Client: The surface this nanobody covers is formed by two helices and an adjoining loop of rice phosphopantothenate--cysteine ligase 2.

The target sequence: MAADPTTGGGEAESFFRAAPPLRDQDRVAGDLADFVARHSGSGGGGRLAGVVCVTSGGTTVPLEQRCVRYIDNFSSGQRGAASTEYFLKAGYAVIFIYRRGSKQPYCRFLPEDSFLDLFELGEESDIQVPESHAAVVKTAIRNYRKAIDEGLLLKLPFTTIFEYLQLLQMVGTAMNCLGRQGMFYLAAAVSDFYVPWESMAKHKIESASGPLNMQLNQVPKMLFILRKQWAPSAFCVSFKLETDPDILLQKAEAALRKYGMNVVVANELANYKDVVVMVTSNGRTTVRRPSKEDDVEEQLIDLLVEMHSEHIMQLNQDVHKLT

The starting nanobody: EVQLVESGGGVVQPGGSLRLSCAASGFTFNRYALRWYRQAAGIERELIASIFREKTTNYVDSVKGRFTISRDNSENTMYLQMNSLRAEDTGLYYCATPYWKEGKIEDVWGQGTLVTVSS

Computed backbone of the complex, before any changes:
């Protein structure tokens, strides 16, 4: 059901009540509690630049409870995976909510369809990496292991819209205690519509019956709920992708105001790897990669980290003025 | 119900050692971070050591090199080995876990165990 943006909490509660249970909820809860405890500034530890939740890849909408078929909001996950690498480089801890099978941090340039080319059998069937790939694979392993072993990267996989929103709720509420130190970088391609879990049993799909008619409910506006309820002090970044450049920035500015985002990153489908426009209340900033060998995400993340640092400093100034 | 129970406190001379234990029940112990806090008279509780589920650790500067936090996941018990104790280490020692309950993370505390370092 479509909900008034100002009353979206009730629609969200109904969505979660009706959703199938998250398969790994207890494990995810423990992982989140441990991760947030590690990075909430206790224990005399080092100083993080912040903690960011990056969402990546696209959701599916199952059409049946024993799902063979689904509607897919495709995204390769390139934006989220690359951005995660740059956030980690900038001294952030990252919670990476990702579509299973999408691009992963530190693995973006490794062959996908030729995965076995990364390996060969040596003497006595030892597995080894050919010289042509060794440097790339070693770098990827070192960066990935460092991020995991130092507790800087937590990966939470999803496939369905139900799993995605359940994970986002858990992460949103877990990160609330971080206040302004928390960031949301919501790059996932999220479905706008879904089939309620319980009505799937009543909509058995038979191809021999002619045209398929299905009734889909609107997904609750979770950006609004995240911003208003789960983590109101966090720095929130969302994305707007359009094929029509004439309306892209207008829609990005509207989304900024409607959801109270700190930044809306405007993307044109034709060139989203080359250029993006950051839309804020202070105006627009265009970010271009220098060449096709570079990631646009490098400068994008540098600017977001700077803006987030200023967001955190406003807490200190606001507390002083109020006390 | 989640419970944490500290033991091992007592009176010790400066330079001595004590080992504190924190017995845990009511949750999946091996998935959660665990912490030791201390509270001297008239002062707020201070986090002094943390241990995470993969047994990495973090300490405040005042206890580094003297205190060692550890966990035994098979016994659901966390420990604090305190060596080279000083008078300023005197206080009530609490174990805690940041625990997920009802959609949020909040600390669950033990009742504390008293450590007195006196000459």
């Amino acid at each position: 059901m479509a909900a008034d943006p100002t009353t979206g909490g009730g629609e969200a509660e109904s969505f979660f009540r009706a959703a199938p249970p998250l398969r790994d909820q207890d494990r995810v809860a423990g992982d989140l509690a441990d991760f947030v405890a590690r990075h909430s500034g206790s224990g005399g530890g080092g100083r993080l630049a912040g903690v960011v939740c990056v969402t990546s890849g696209g959701t599916t909408v199952p059409l049946e409870q024993r799902c063979v078929r689904y509607i897919d909001n495709f995204s390769s996950g390139q934006r989220g995976a690359a951005s995660t690498e740059y956030f980690l480089k900038a001294g952030y801890a990252v919670i990476f909510i990702y579509r299973r099978g999408s691009k992963q941090p530190y693995c973006r340039f490794l062959p996908e369809d030729s995965f076995l080319d990364l390996f060969e059998l040596g003497e006595e069937s030892d597995i080894q990496v050919p010289e042509s790939h060794a440097a790339v694979v070693k770098t990827a392993i070192r960066n990935y292991r460092k991020a995991i072993d130092e507790g800087l990267l937590l990966k939470l996989p999803f496939t369905t819209i139900f799993e995605y929103l359940q994970l986002l709720q858990m992460v949103g509420t877990a990160m609330n205690c971080l206040g302004r130190q928390g960031m949301f970088y919501l790059a996932a391609a999220v479905s706008d519509f879904y089939v309620p879990w319980e009505s799937m049993a009543k909509h058995k799909i038979e191809s021999a019956s002619g045209p398929l008619n299905m009734q889909l409910n609107q997904v609750p506006k979770m950006l609004f709920i995240l911003r208003k309820q789960w983590a109101p002090s966090a720095f929130c970044v969302s994305f707007k992708l359009e094929t029509d450049p004439d309306i892209l920035l207008q829609k990005a500015e509207a989304a900024l105001r409607k959801y109270g985002m700190n930044v809306v990153v405007a993307n044109e489908l034709a060139n989203y790897k080359d250029v993006v426009v950051m839309v804020t209340s202070n105006g627009r900033t265009t970010v271009r990669r220098p060449s096709k060998e570079d990631d646009v995400e490098e400068q994008l993340i540098d600017l977001l980290v700077e803006m987030h640092s200023e967001h955190i400093m406003q807490l200190n100034q606001d507390v002083h003025k109020l006390t | 119900e989640v419970q944490l129970v500290e033991s091992g406190g007592g009176v010790v001379q400066p330079g001595g050692s004590l080992r504190l234990s924190c017995a845990a029940s009511g949750f999946t112990f091996n998935r959660y971070a665990l912490r030791w806090y201390r509270q001297a008279a008239g002062i707020e509780r201070e986090l002094i050591a943390s241990i995470f589920r993969e047994k990495t650790t973090n300490y405040v500067d005042s206890v580094k090199g003297r205190f060692t936090i550890s966990r035994d996941n098979s016994e659901n018990t966390m420990y604090l080995q305190m060596n080279s104790l000083r008078a300023e280490d005197t206080g009530l020692y609490y174990c805690a876990t940041p625990y997920w309950k009802e959609g949020k993370i909040e600390d669950v505390w033990g009742q504390g165990t008293l450590v007195t370092v006196s000459s």

Consultant: The binder's CDR1 and CDR2 lie along the target helix running from Q25 to R38, while CDR3 also reaches the helix carrying M170 and A174. Numbering is sequential along each chain. All structures and binding outcomes here come from computation, not measurement.

Client: Should I expect W100->Q in the binder to leave binding intact, or change it?

Consultant: Change it, much for the worse, by prediction. In CDR3, W100 rests against target A29, M170 and A174, spanning both helices. With glutamine, no reliable binding arrangement emerges, probably because a smaller, polar side chain cannot cover that hydrophobic patch.

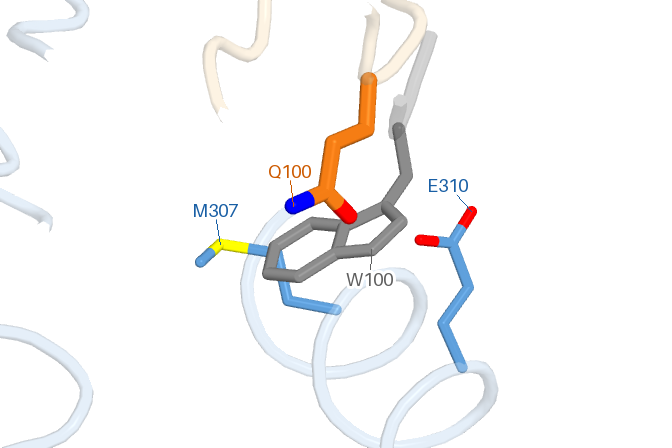
W100->Q near target M307 and E310, with the old binder laid onto the new pose, the old side chain gray, the new one orange and target residues blue. Dashes in these pictures mark polar contacts in a single prediction; some don't hold up in repeat predictions, and the text doesn't count them.

Client: If we introduce A33->V, should we expect the binder to improve?

Consultant: Yes, improvement is expected. The CDR1 alanine only grazes target D34 and A37, whereas valine sits against both, plausibly filling a small gap. Binder T28 and Y32 also gain hydrogen bonds to target D26, although binder T56, P98 and G103 lose contacts with target R38, A37 and T173, respectively. This variant becomes the parent sequence.

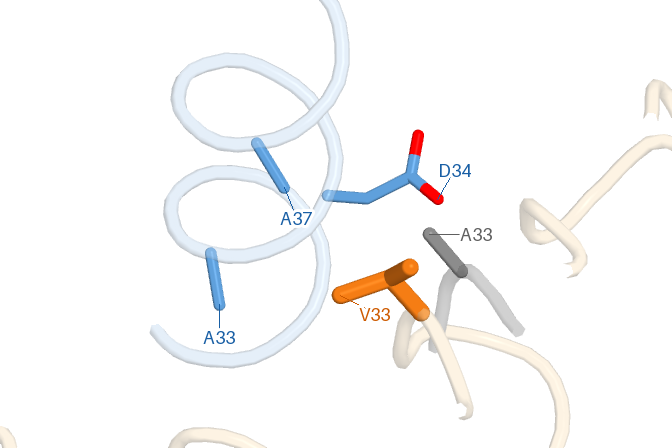
A33->V in the binder, beside target A33, D34 and A37.

Client: How would you describe the impact of F52->Q with N58->Q?

Consultant: Strongly negative, the predictions say. In the parent's CDR2, F52 lies across target D34, A37 and R38, and N58 hydrogen-bonds to the backbone of target G43. The variant cannot be placed with confidence. Losing the aromatic face may matter, but the two substitutions are not separated here.

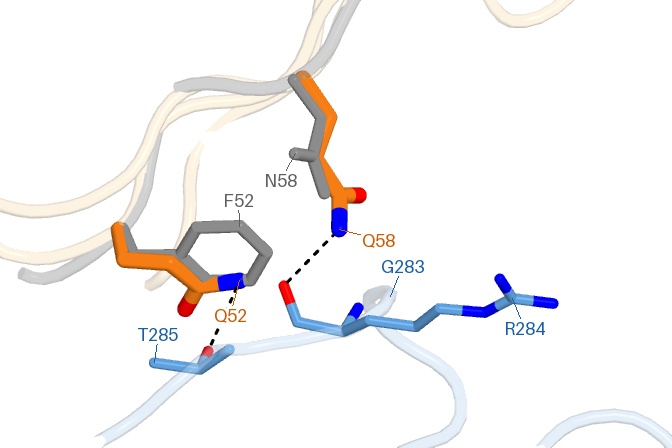
F52->Q and N58->Q near target G283, R284 and T285, with the old binder overlaid on the new pose.

Client: Briefly: N58->Q plus K104->L, and binding?

Consultant: Predicted to impair it severely. Binder N58 bonds to the target loop, while K104 in CDR3 only brushes target T173. With both replaced, the pose is uncertain. N58->Q is shared with the previous variant, which makes it a suspect without proving it responsible.

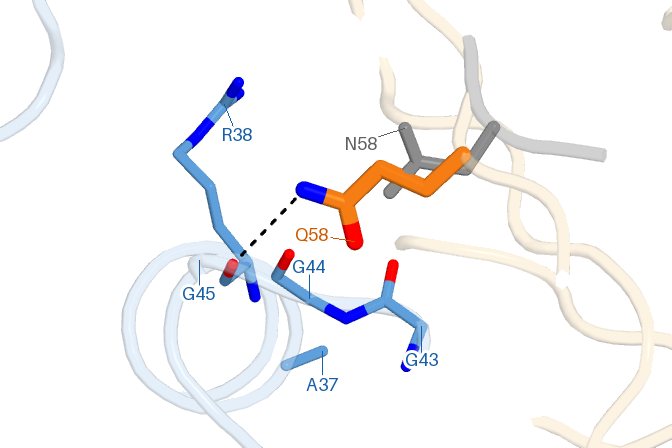
N58->Q with target A37, R38, G43, G44 and G45.

Client: What is the expected binding outcome of R53->E?

Consultant: Greatly diminished binding is expected. R53 in CDR2 forms a salt bridge with target D31, and its backbone hydrogen-bonds to target D34. Glutamate yields no dependable complex, presumably because it brings negative charge to an already acidic patch.

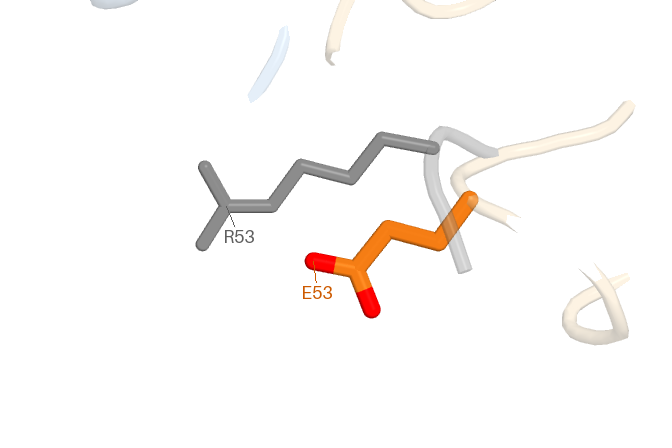
R53->E, with the old binder overlaid on the new pose and no target residue near enough to draw.

Client: Should I expect P98->A to leave binding intact?

Consultant: No, expect a large change for the worse. P98 in CDR3 leans on target A33, and the alanine variant has no settled position. Proline restricts the backbone, so it may also hold the loop in shape.

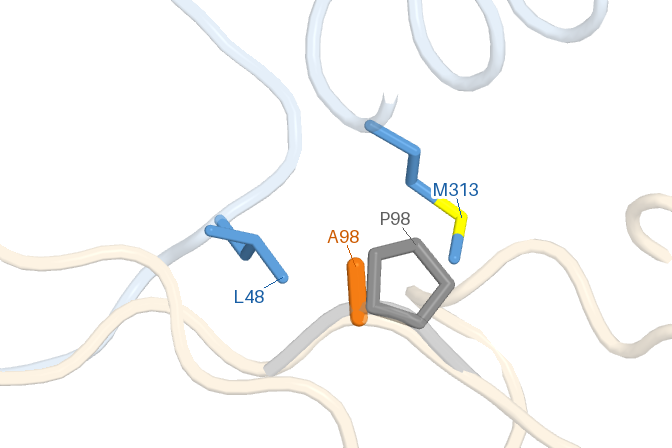
P98->A near target L48 and M313, with the old binder overlaid on the new pose.

Client: If we introduce R35->Y and N58->K, should the binder improve?

Consultant: Yes, improvement is expected. Binder Y35 only skims target A37, as the arginine does. Binder K58 hydrogen-bonds to the backbone of target R38, replacing the asparagine's bond to G43. Lysine may suit the exposed carbonyls at a helix end, but neither substitution can take the credit alone. Both join the parent sequence.

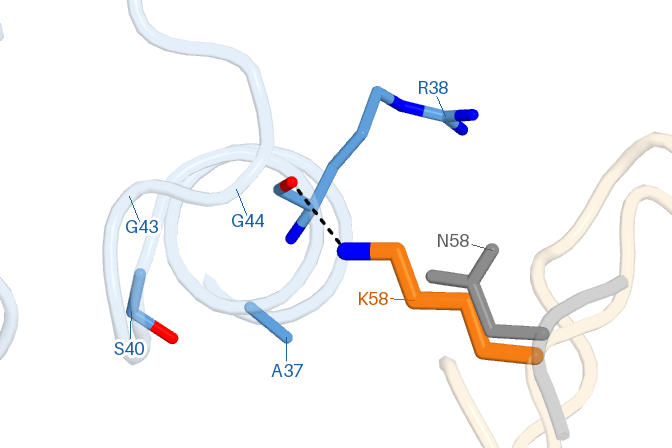
N58->K with target A37, R38, S40, G43 and G44.

Client: How would you describe the impact of F52->M?

Consultant: Sharply negative, as modelled. The phenylalanine's contacts with target D34, A37 and R38 give way to an unreliable pose. Methionine is hydrophobic too, so this site seems to need the flat, rigid ring as well.

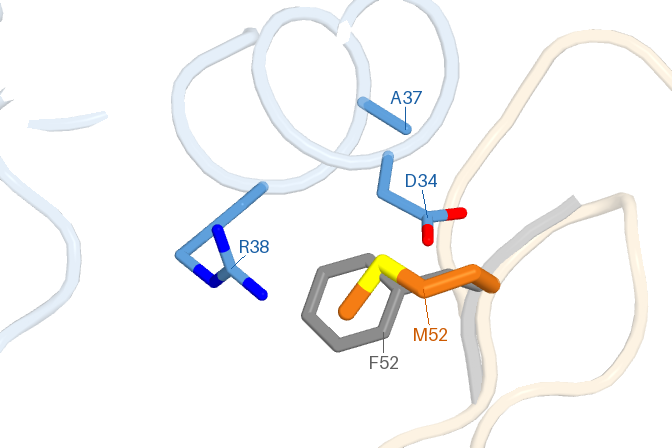
F52->M near target D34, A37 and R38, with the old binder overlaid on the new pose.

Client: Briefly: V33->I with Y35->R?

Consultant: Predicted to impair binding badly. Binder V33 fits against target D34 and A37, with Y35 at the edge of that contact, and the variant finds no convincing placement. Earlier parents accommodate R35, so isoleucine's extra bulk may be the problem, though it is not tested alone.

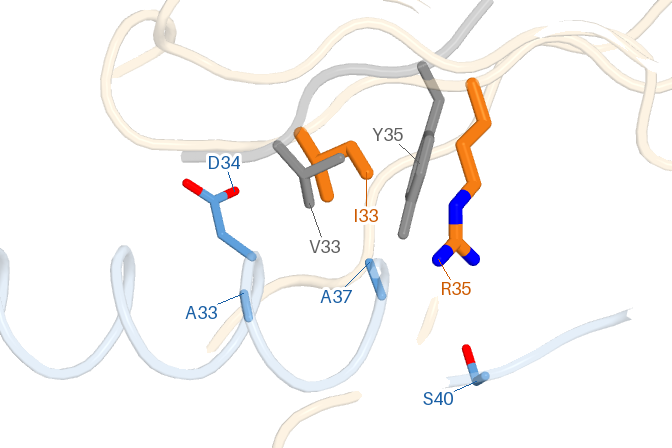
V33->I and Y35->R with target A33, D34, A37 and S40.

Client: What is the expected outcome of Y32->V?

Consultant: Much weaker predicted binding. Y32 in CDR1 covers target D26, A29 and G30, and hydrogen-bonds to both the side chain and backbone of D26. Valine has neither the reach nor the hydroxyl, which could explain why no trustworthy complex appears.

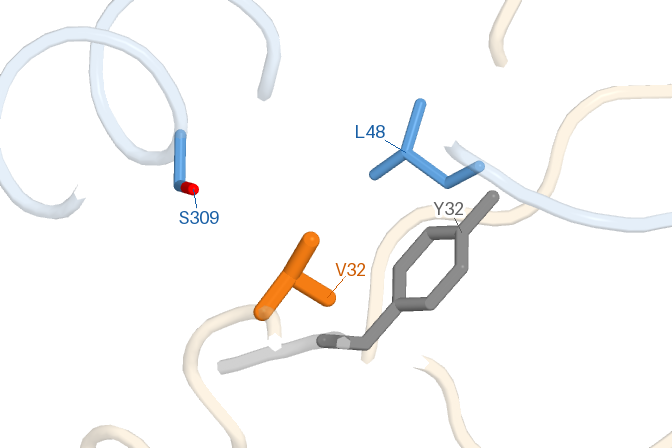
Y32->V near target L48 and S309, with the old binder overlaid on the new pose.

Client: Would F52->N leave binding intact, or change it?

Consultant: Change it, far for the worse, by prediction. The ring over target D34, A37 and R38 is gone, and the pose is again doubtful. A short polar residue fails as flexible methionine does, supporting a need for phenylalanine's shape.

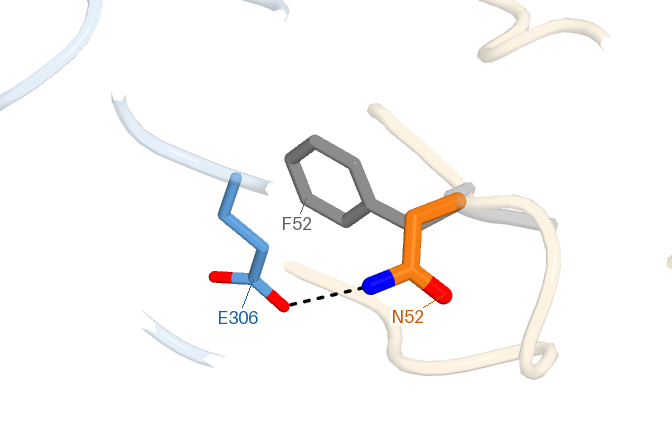
F52->N near target E306, with the old binder overlaid on the new pose.

Client: If we introduce P98->S, should we expect improvement?

Consultant: No, expect a steep decline. The parent's proline meets target A33, while serine leaves the binder without a clear placement. Alanine and serine differ in polarity yet fare alike, suggesting that the proline ring itself matters.

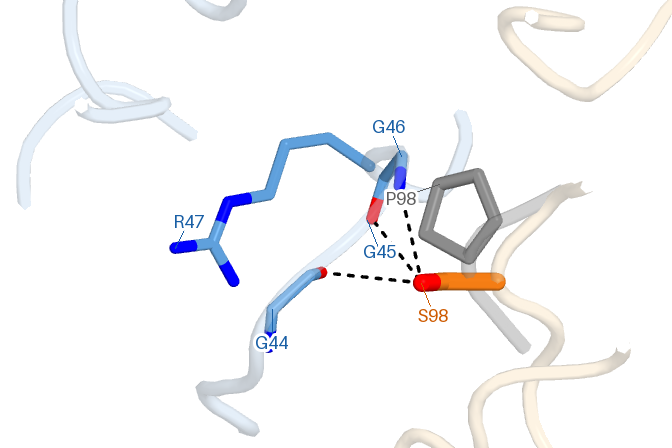
P98->S near target G44, G45, G46 and R47, with the old binder overlaid on the new pose.

Client: How would you describe the impact of I105->W?

Consultant: Strongly positive, as modelled. In the parent's CDR3, isoleucine reaches only target A174. Tryptophan nestles against A29, L32 and A33 on one target helix and M170, T173 and A174 on the other, hydrogen-bonding to T173 and the M170 backbone. Binder T56 also regains its bond to target R38. The indole appears to fill a groove that isoleucine leaves largely empty, and W105 enters the parent sequence.

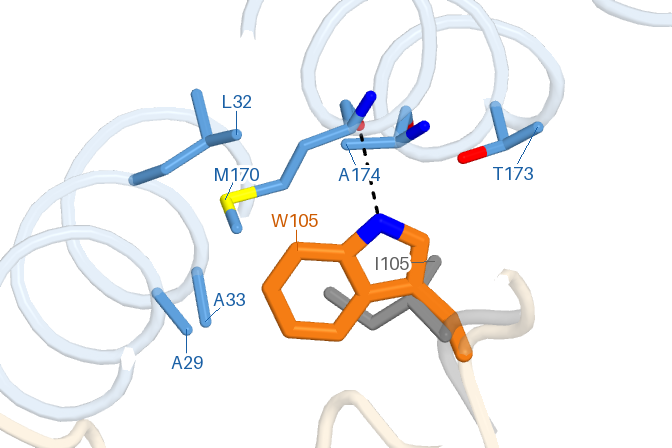
I105->W with target A29, L32, A33, M170, T173 and A174.

Client: Briefly: V33->Y and binding?

Consultant: Predicted to impair it. Tyrosine still meets target D34 and A37, and binder Y32 gains a hydrogen bond to the target G30 backbone. However, binder T56 and K58 lose their bonds to target R38, and W100 loses contact with target A29. The larger ring probably nudges the binder out of position, so valine stays.

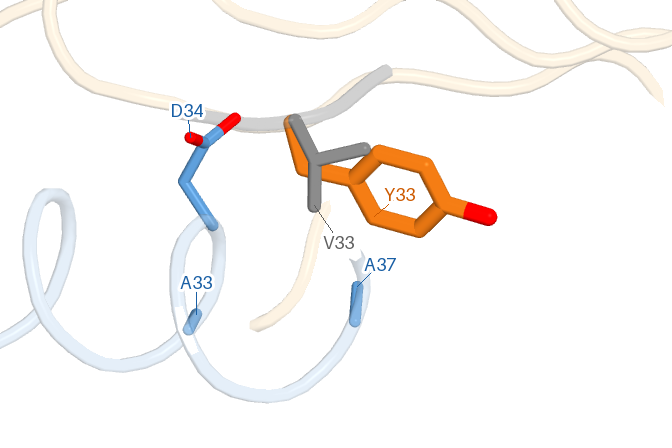
V33->Y with target A33, D34 and A37.

Client: Which variant is best overall?

Consultant: The one carrying A33->V, R35->Y, N58->K and I105->W. Its predicted interface is confident, and it ranks far above the start.

Its sequence: EVQLVESGGGVVQPGGSLRLSCAASGFTFNRYVLYWYRQAAGIERELIASIFREKTTKYVDSVKGRFTISRDNSENTMYLQMNSLRAEDTGLYYCATPYWKEGKWEDVWGQGTLVTVSS

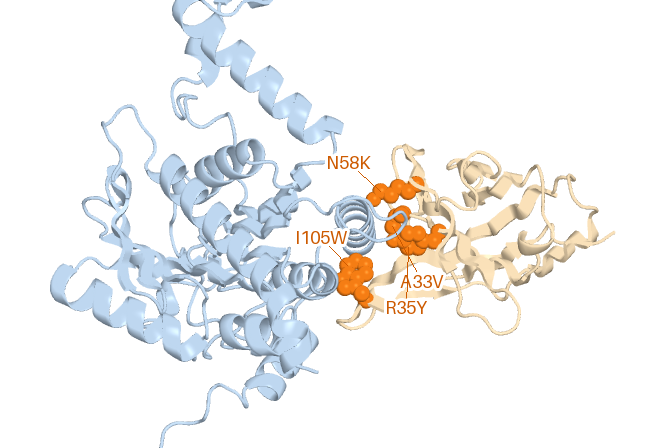
The whole final complex, with the target pale blue, the binder pale orange and side chains that differ from the start as orange spheres.

Client: What does this target want from a binder?

Consultant: The predictions favor tryptophans at binder positions 100 and 105, bridging the hydrophobic surfaces of both helices, with proline at 98. Along the first helix, they favor the binder's aromatic Y32 and F52, and a compact valine at 33. Polar contacts complete the fit: binder T28 and Y32 with target D26, binder R31 and R53 with target D31, and binder E54, T56 and K58 with target R38. K58 is favored as a pair with Y35.

They disfavor removing the rings at binder positions 32, 52, 98 or 100, placing negative charge at 53, or crowding position 33 with something as large as tyrosine.